The target is an ArsR family transcriptional regulator from Burkholderiales.

Target sequence: MPLLRVLEVLANAQRLEILRKLKTPGSFPPQDEGDPLVDGVCVSSIQEGQGLAFSTTSKYLADLASVGLVTVKRAGRWSYYRRDERAIAALAKRMAREL

Starting minibinder sequence: MTDRELLRESLVFILFPPDEIDLRYVRRLIRLNKASLRRNRRAARRAGGPSPFARIIIQFLEKLIEILEEILAANS

All structures and outcomes here are computed predictions about the binding interface, not measurements.

## Round 1: L15A/F16L

In silico, the L15A/F16L variant's affinity falls far below that of the starting design, which remains the incumbent. Binder L15, on helix 1, packs against target L19 and I88 and makes a backbone hydrogen bond to target R83, while the binder's loop residue F16 also leans on I88. With both side chains trimmed, the binder cannot be placed reliably. Lost hydrophobic contact is a likely cause, though the pair does not separate the two positions.

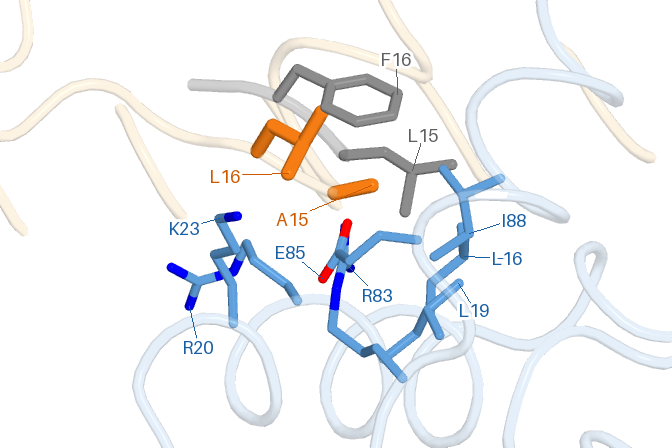
L15A/F16L near target L19, R83 and I88, with old side chains in gray, new ones in orange and target residues in blue. Only one of the repeated predictions is pictured each time, with dashes for its possible hydrogen bonds; the description keeps to bonds found in a majority of the models.

## Round 2: F53W/I56E

Per the model, F53W/I56E probably leaves recognition of the target intact, and the incumbent stays. On helix 3, binder F53 contacts target L4 and L99, and binder I56 contacts target L4, L7 and E8. Neither replacement keeps a stable contact. The binder shifts, bringing its F16 to target A89 and its P17 to target K23, which may offset the loss.

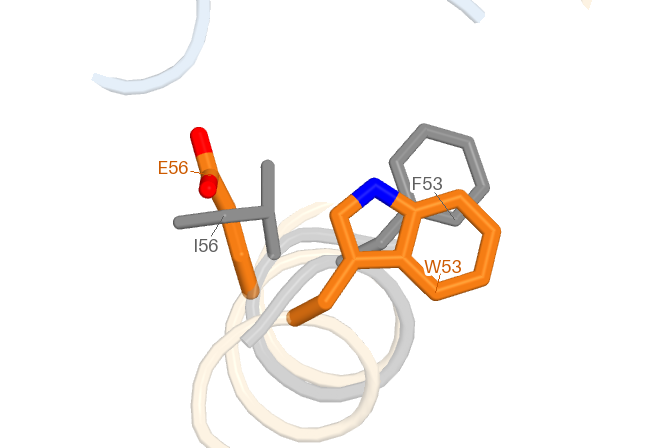
F53W/I56E, with the old binder laid onto the new pose.

## Round 3: L15V

Against the incumbent, L15V loses on predicted affinity. Valine is hydrophobic but shorter than leucine, so it may fail to reach target L19 and I88. The variant has no dependable pose in which to check this.

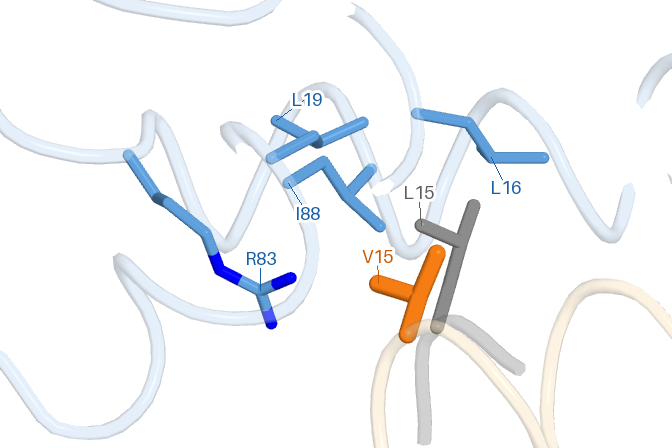
L15V beside target L16, L19, R83 and I88.

## Round 4: L64M

The binder bearing L64M is predicted to engage the target about as tightly as the incumbent, which is retained. Binder L64 only grazes target L16, and methionine finds no lasting contact, so there seems to be little to gain or lose.

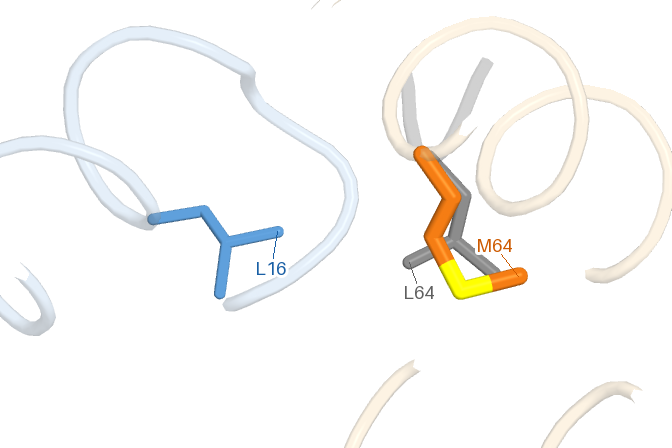
L64M beside target L16.

## Round 5: L15D/I56R

The computed affinity of L15D/I56R declines sharply relative to the incumbent, and no clear binding mode emerges. Both substitutions put charge where an aliphatic side chain was packed, one against target L19 and I88, the other against target L4, L7 and E8. The cost of burying charge could explain the decline, but neither substitution can be blamed alone.

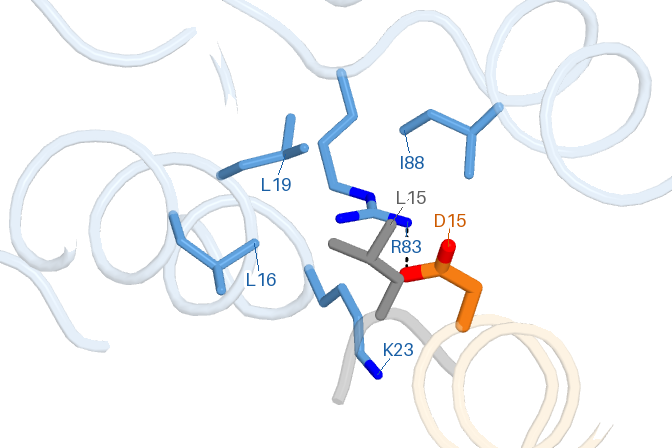
L15D near target L19, K23, R83 and I88.

## Round 6: L15W

According to the model, L15W probably impairs recognition compared with the incumbent. The binder's placement becomes uncertain, perhaps because the indole is too bulky for the space by target L19 and I88. Since the smaller valine also loses, this site appears to select for shape as well as hydrophobicity.

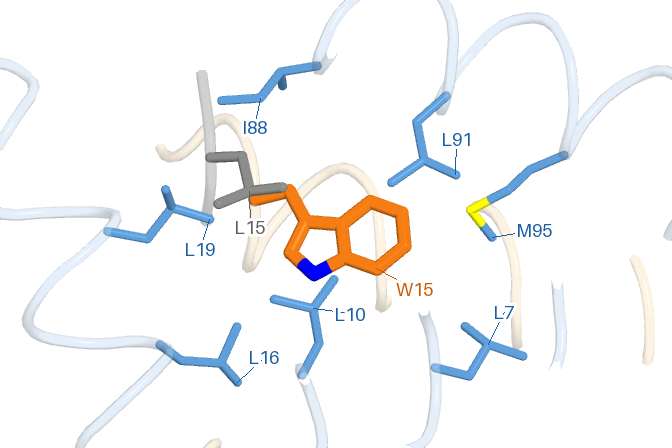
L15W among target L10, L16, L19, I88 and L91.

## Round 7: L7Y/I14D

Against the incumbent, L7Y/I14D loses heavily on modelled affinity. Binder L7 only brushes target M95 and L99, whereas binder I14 rests on target L16 and R20. Aspartate removes that nonpolar surface and is a poor helix former, but with two substitutions and no trustworthy pose, the cause remains open.

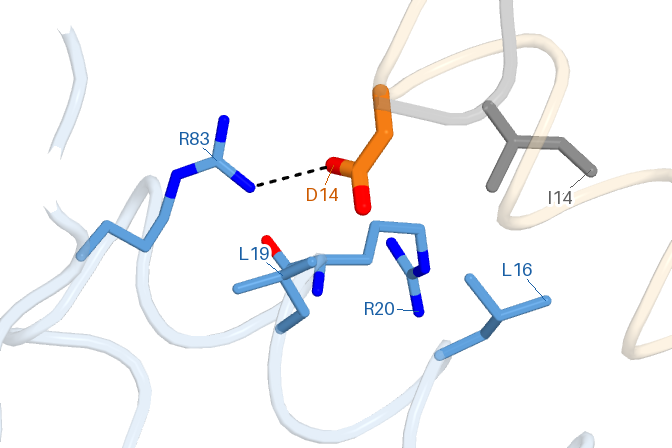
I14D near target L16, L19, R20 and R83.

## Round 8: I14E

The binder bearing I14E is expected to engage the target less tightly than the incumbent. Glutamate could in principle pair with target R20, yet the prediction settles on no reliable arrangement. Isoleucine's nonpolar contact with target L16 and R20 may be worth more than a complementary charge.

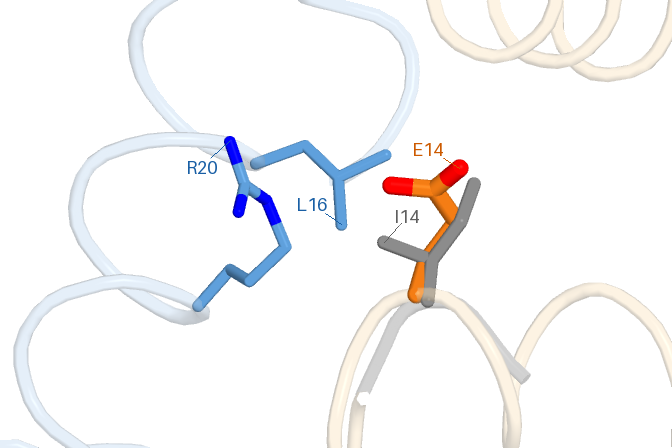
I14E beside target L16 and R20.

## Round 9: F16N

In silico, F16N improves affinity greatly, and the variant becomes the incumbent. The binder's loop gives up phenylalanine's contact with target I88 for an asparagine hydrogen bond to target R83, and binder L15 gains contact with target R20. A small polar side chain appears to suit the neighborhood of that charged R83 better than an aromatic ring.

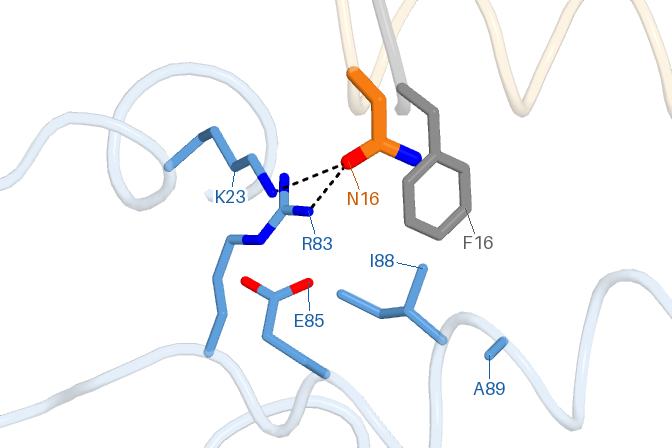
F16N near target K23, R83, E85 and I88.

## Round 10: R8V

Per the model, R8V probably enhances recognition, and it joins F16N in the incumbent. Valine touches the same target residues as arginine: A92, M95 and A96. Binder R4 gains a hydrogen bond to the backbone of target A96, while binder L11 loses target L91. A compact nonpolar group plausibly fits this alanine-lined stretch of helix better than a long, charged one.

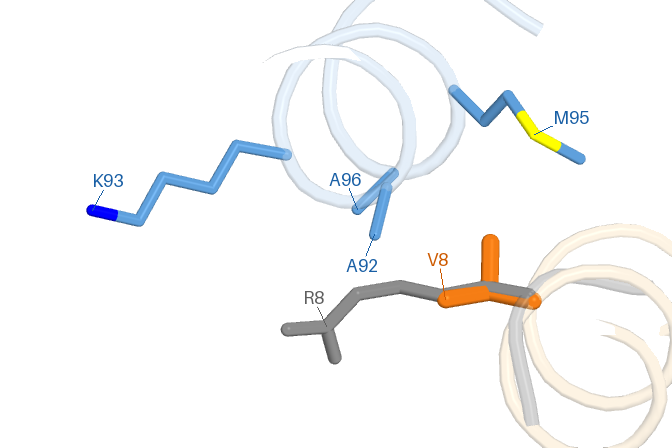
R8V facing target A92, M95 and A96.

## Round 11: F53R

Against the incumbent, F53R wins on predicted affinity and is carried forward. Arginine keeps the contact with target L4 and replaces packing against target L99 with a hydrogen bond to its backbone. L99 ends the target chain shown, so a flexible, positively charged donor may be well suited there. Nearby, contact with target A13 passes from binder K63 to binder I67.

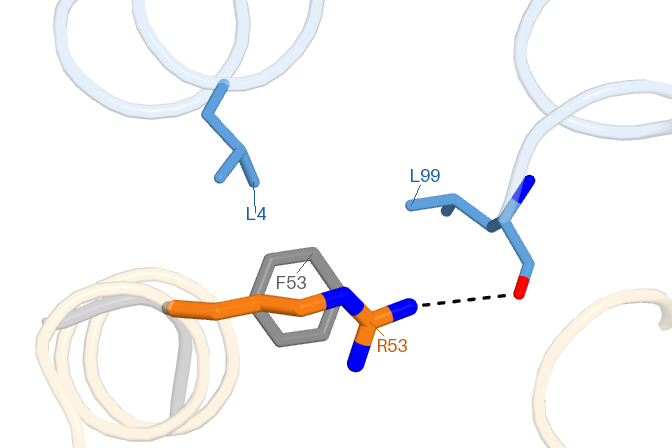
F53R beside target L4 and L99.

## Round 12: I56L

The binder bearing I56L is modelled to engage the target less tightly than the incumbent, now F16N/R8V/F53R. Leucine does not maintain isoleucine's contacts with target L4, L7 and E8. The pose moves, taking binder R53 off target L4 and binder L15 from target L19 and R20 to I88. Side-chain shape may matter in this background, although the tie in round 2 shows that isoleucine is not always required.

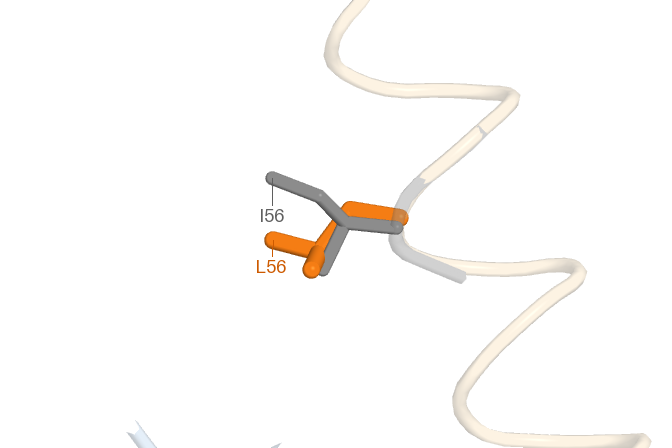
I56L, with the old binder superimposed on the new pose.

## Round 13: I57S

The computed affinity of I57S drops steeply relative to the incumbent. Direct contacts explain little, since binder I57 only skims target L7 and L99, and serine still skims L99. The binder nevertheless shifts, and its R53 leaves target L4. Isoleucine may support the binder's own helical packing in a way that small, polar serine cannot.

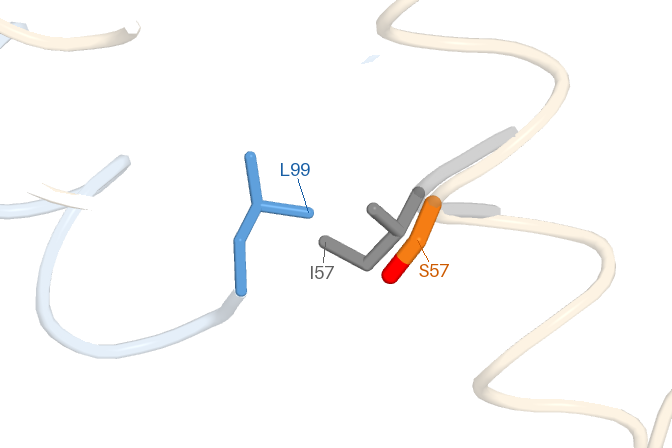
I57S near target L99, with the old binder laid onto the new pose.

## Round 14: I14E

Per the model, I14E probably impairs recognition in the present incumbent too. Binder I14 now makes only glancing contact with target R20, and glutamate forms a salt bridge with it. Binder P17 also gains contact with that arginine, but binder L15 loses it and binder F60 loses target M95. The ion pair apparently fails to repay the cost of desolvation or altered packing.

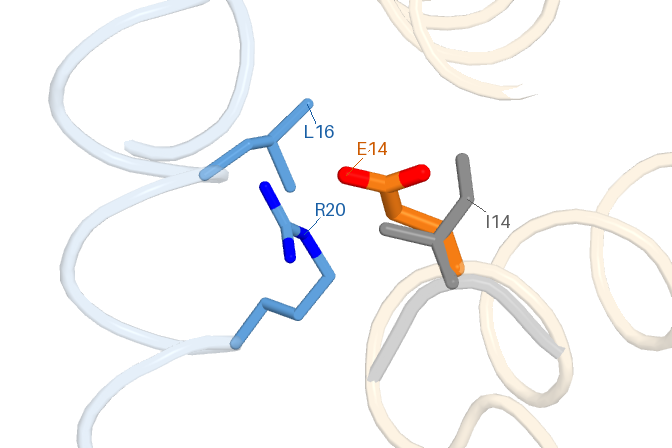
I14E with target L16 and R20.

## Round 15: R4W

Against the incumbent, R4W loses on predicted affinity by a wide margin. Binder R4 lies along target M95, A96 and L99 and donates hydrogen bonds to the backbones of A96 and L99. Tryptophan contacts target L7, M95 and L99 but makes neither bond, and binder V8, F60 and I67 also lose some packing. Aromatic bulk seems a poor substitute for polar bonds at the end of the target's last helix.

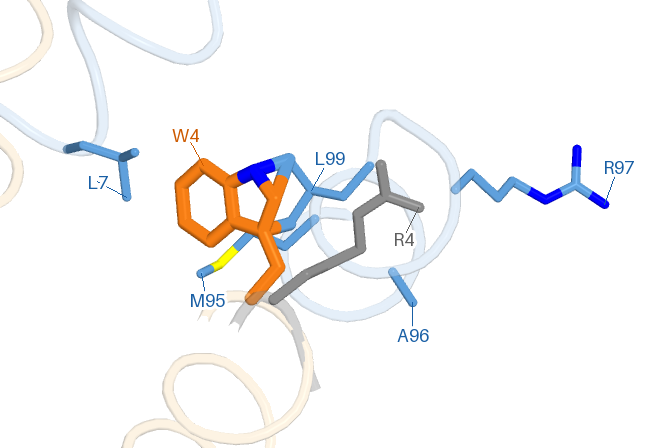
R4W near target L7, M95, A96 and L99.

## Round 16: R53F/F60I

The binder bearing R53F/F60I is predicted to hold the target less tightly than the incumbent. Restoring binder F53 removes the hydrogen bond to the target L99 backbone and the contact with target L4. Binder I60 keeps target L7 and A11 but lacks phenylalanine's reach to L10 and M95. Undoing round 11 could account for the loss, so the effect of F60I itself is unresolved.

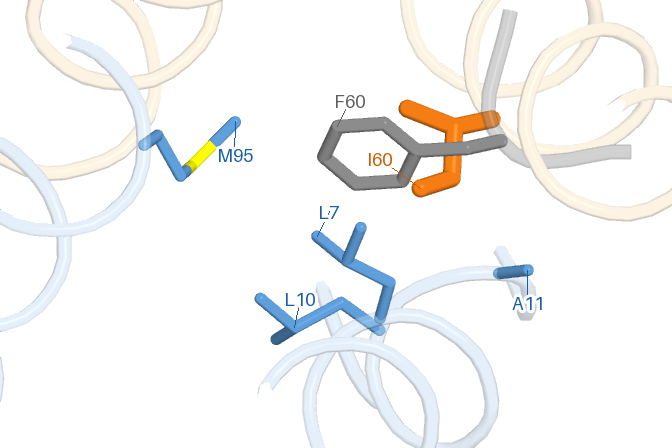
F60I near target L7, L10, A11 and M95.

## Round 17: V8L

In silico, V8L's affinity falls far below the incumbent's. Binder V8 sits against target M95 and A96, whereas leucine merely grazes target A92. The pose shifts, and binder R4 loses its packing against target A96. Size alone is an unlikely explanation, because the longer arginine contacted this patch; leucine's forked tip may be harder to accommodate.

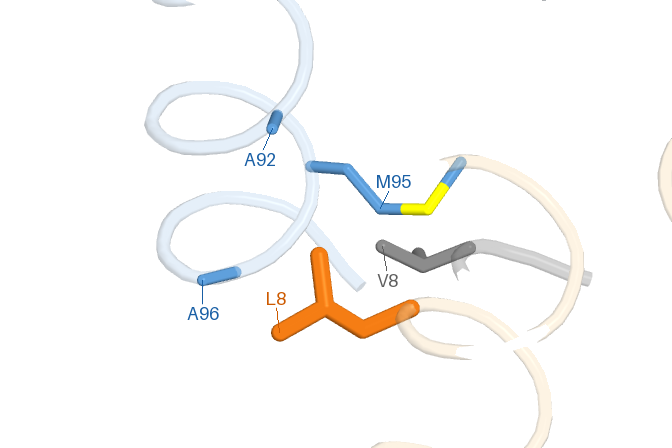
V8L near target A92, M95 and A96, with the old binder laid onto the new pose.

## Round 18: R4K/R53F

The model suggests that R4K/R53F probably impairs recognition relative to the incumbent. Binder K4 keeps the hydrogen bond to the target A96 backbone, and binder F53 contacts target L4 and L99. Neither bonds to the backbone of target L99 as both arginines do. That loss may explain the result, though each substitution's share is unknown.

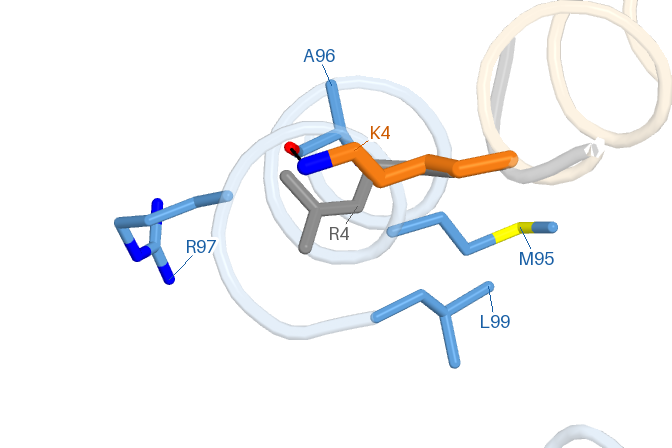
R4K beside target M95, A96, R97 and L99.

## Round 19: L7Y/F60I

Against the incumbent, L7Y/F60I wins on predicted affinity and is kept. Binder Y7 packs against target L99, which the leucine hardly reached, and binder I60 retains target L7 while trading L10, A11 and M95 for L99. The pose shifts: binder L15 moves from target L19 and R20 toward L10 and I88, and binder L11 regains target L91. Each substitution earlier belonged to a losing pair, and neither is tested alone, so the credit goes to the combination.

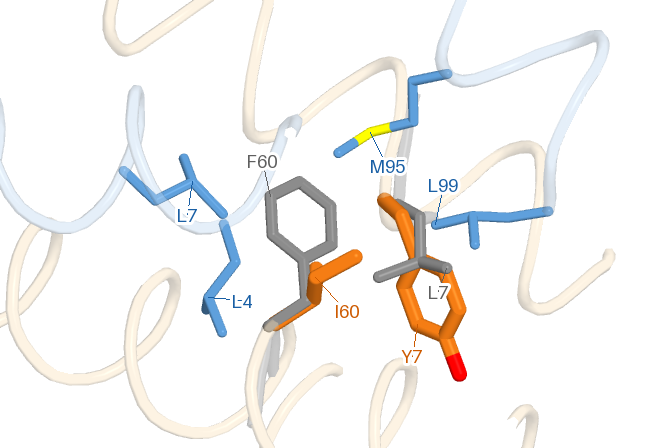
L7Y/F60I near target L4, L7, M95 and L99, with the old binder laid onto the new pose.

## What the predictions favor

The best design of the series is L7Y/R8V/F16N/F53R/F60I. It ranks far above the start in predicted binding, and its interface is modelled with confidence.

Final sequence: MTDRELYVESLVFILNPPDEIDLRYVRRLIRLNKASLRRNRRAARRAGGPSPRARIIIQILEKLIEILEEILAANS

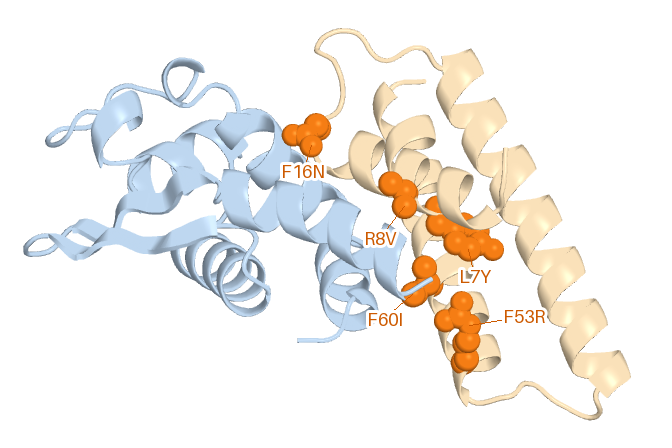
The whole final complex, with the target in pale blue, the binder in pale orange and side chains that differ from the start as orange spheres.

The predictions favor a closely fitted hydrophobic center. On binder helix 1, that means a compact V8 against target M95 and A96, L11 against target L91 and M95, and leucine at position 15 against target L10, I88 and L91. On helix 3, binder I60, L64 and I67 gather around target L7, and binder Y7 and I60, favored as a pair, cover target L99.

Around that center, they favor hydrogen bonds. Arginines at binder positions 4 and 53 together engage the backbone of target A96, E98 and L99. In the binder's loop, the small, polar N16 bonds to target R83, and the P17 backbone bonds to target K23.

On the binder, they disfavor valine or tryptophan at 15, an acidic residue at 14 even when it forms a salt bridge, leucine at 8 or 56, and tryptophan at 4. They also favor keeping isoleucine over serine at 57, despite its scant contact with the target. These preferences come from designs that precede the last shift in pose, so they are less certain in the final arrangement.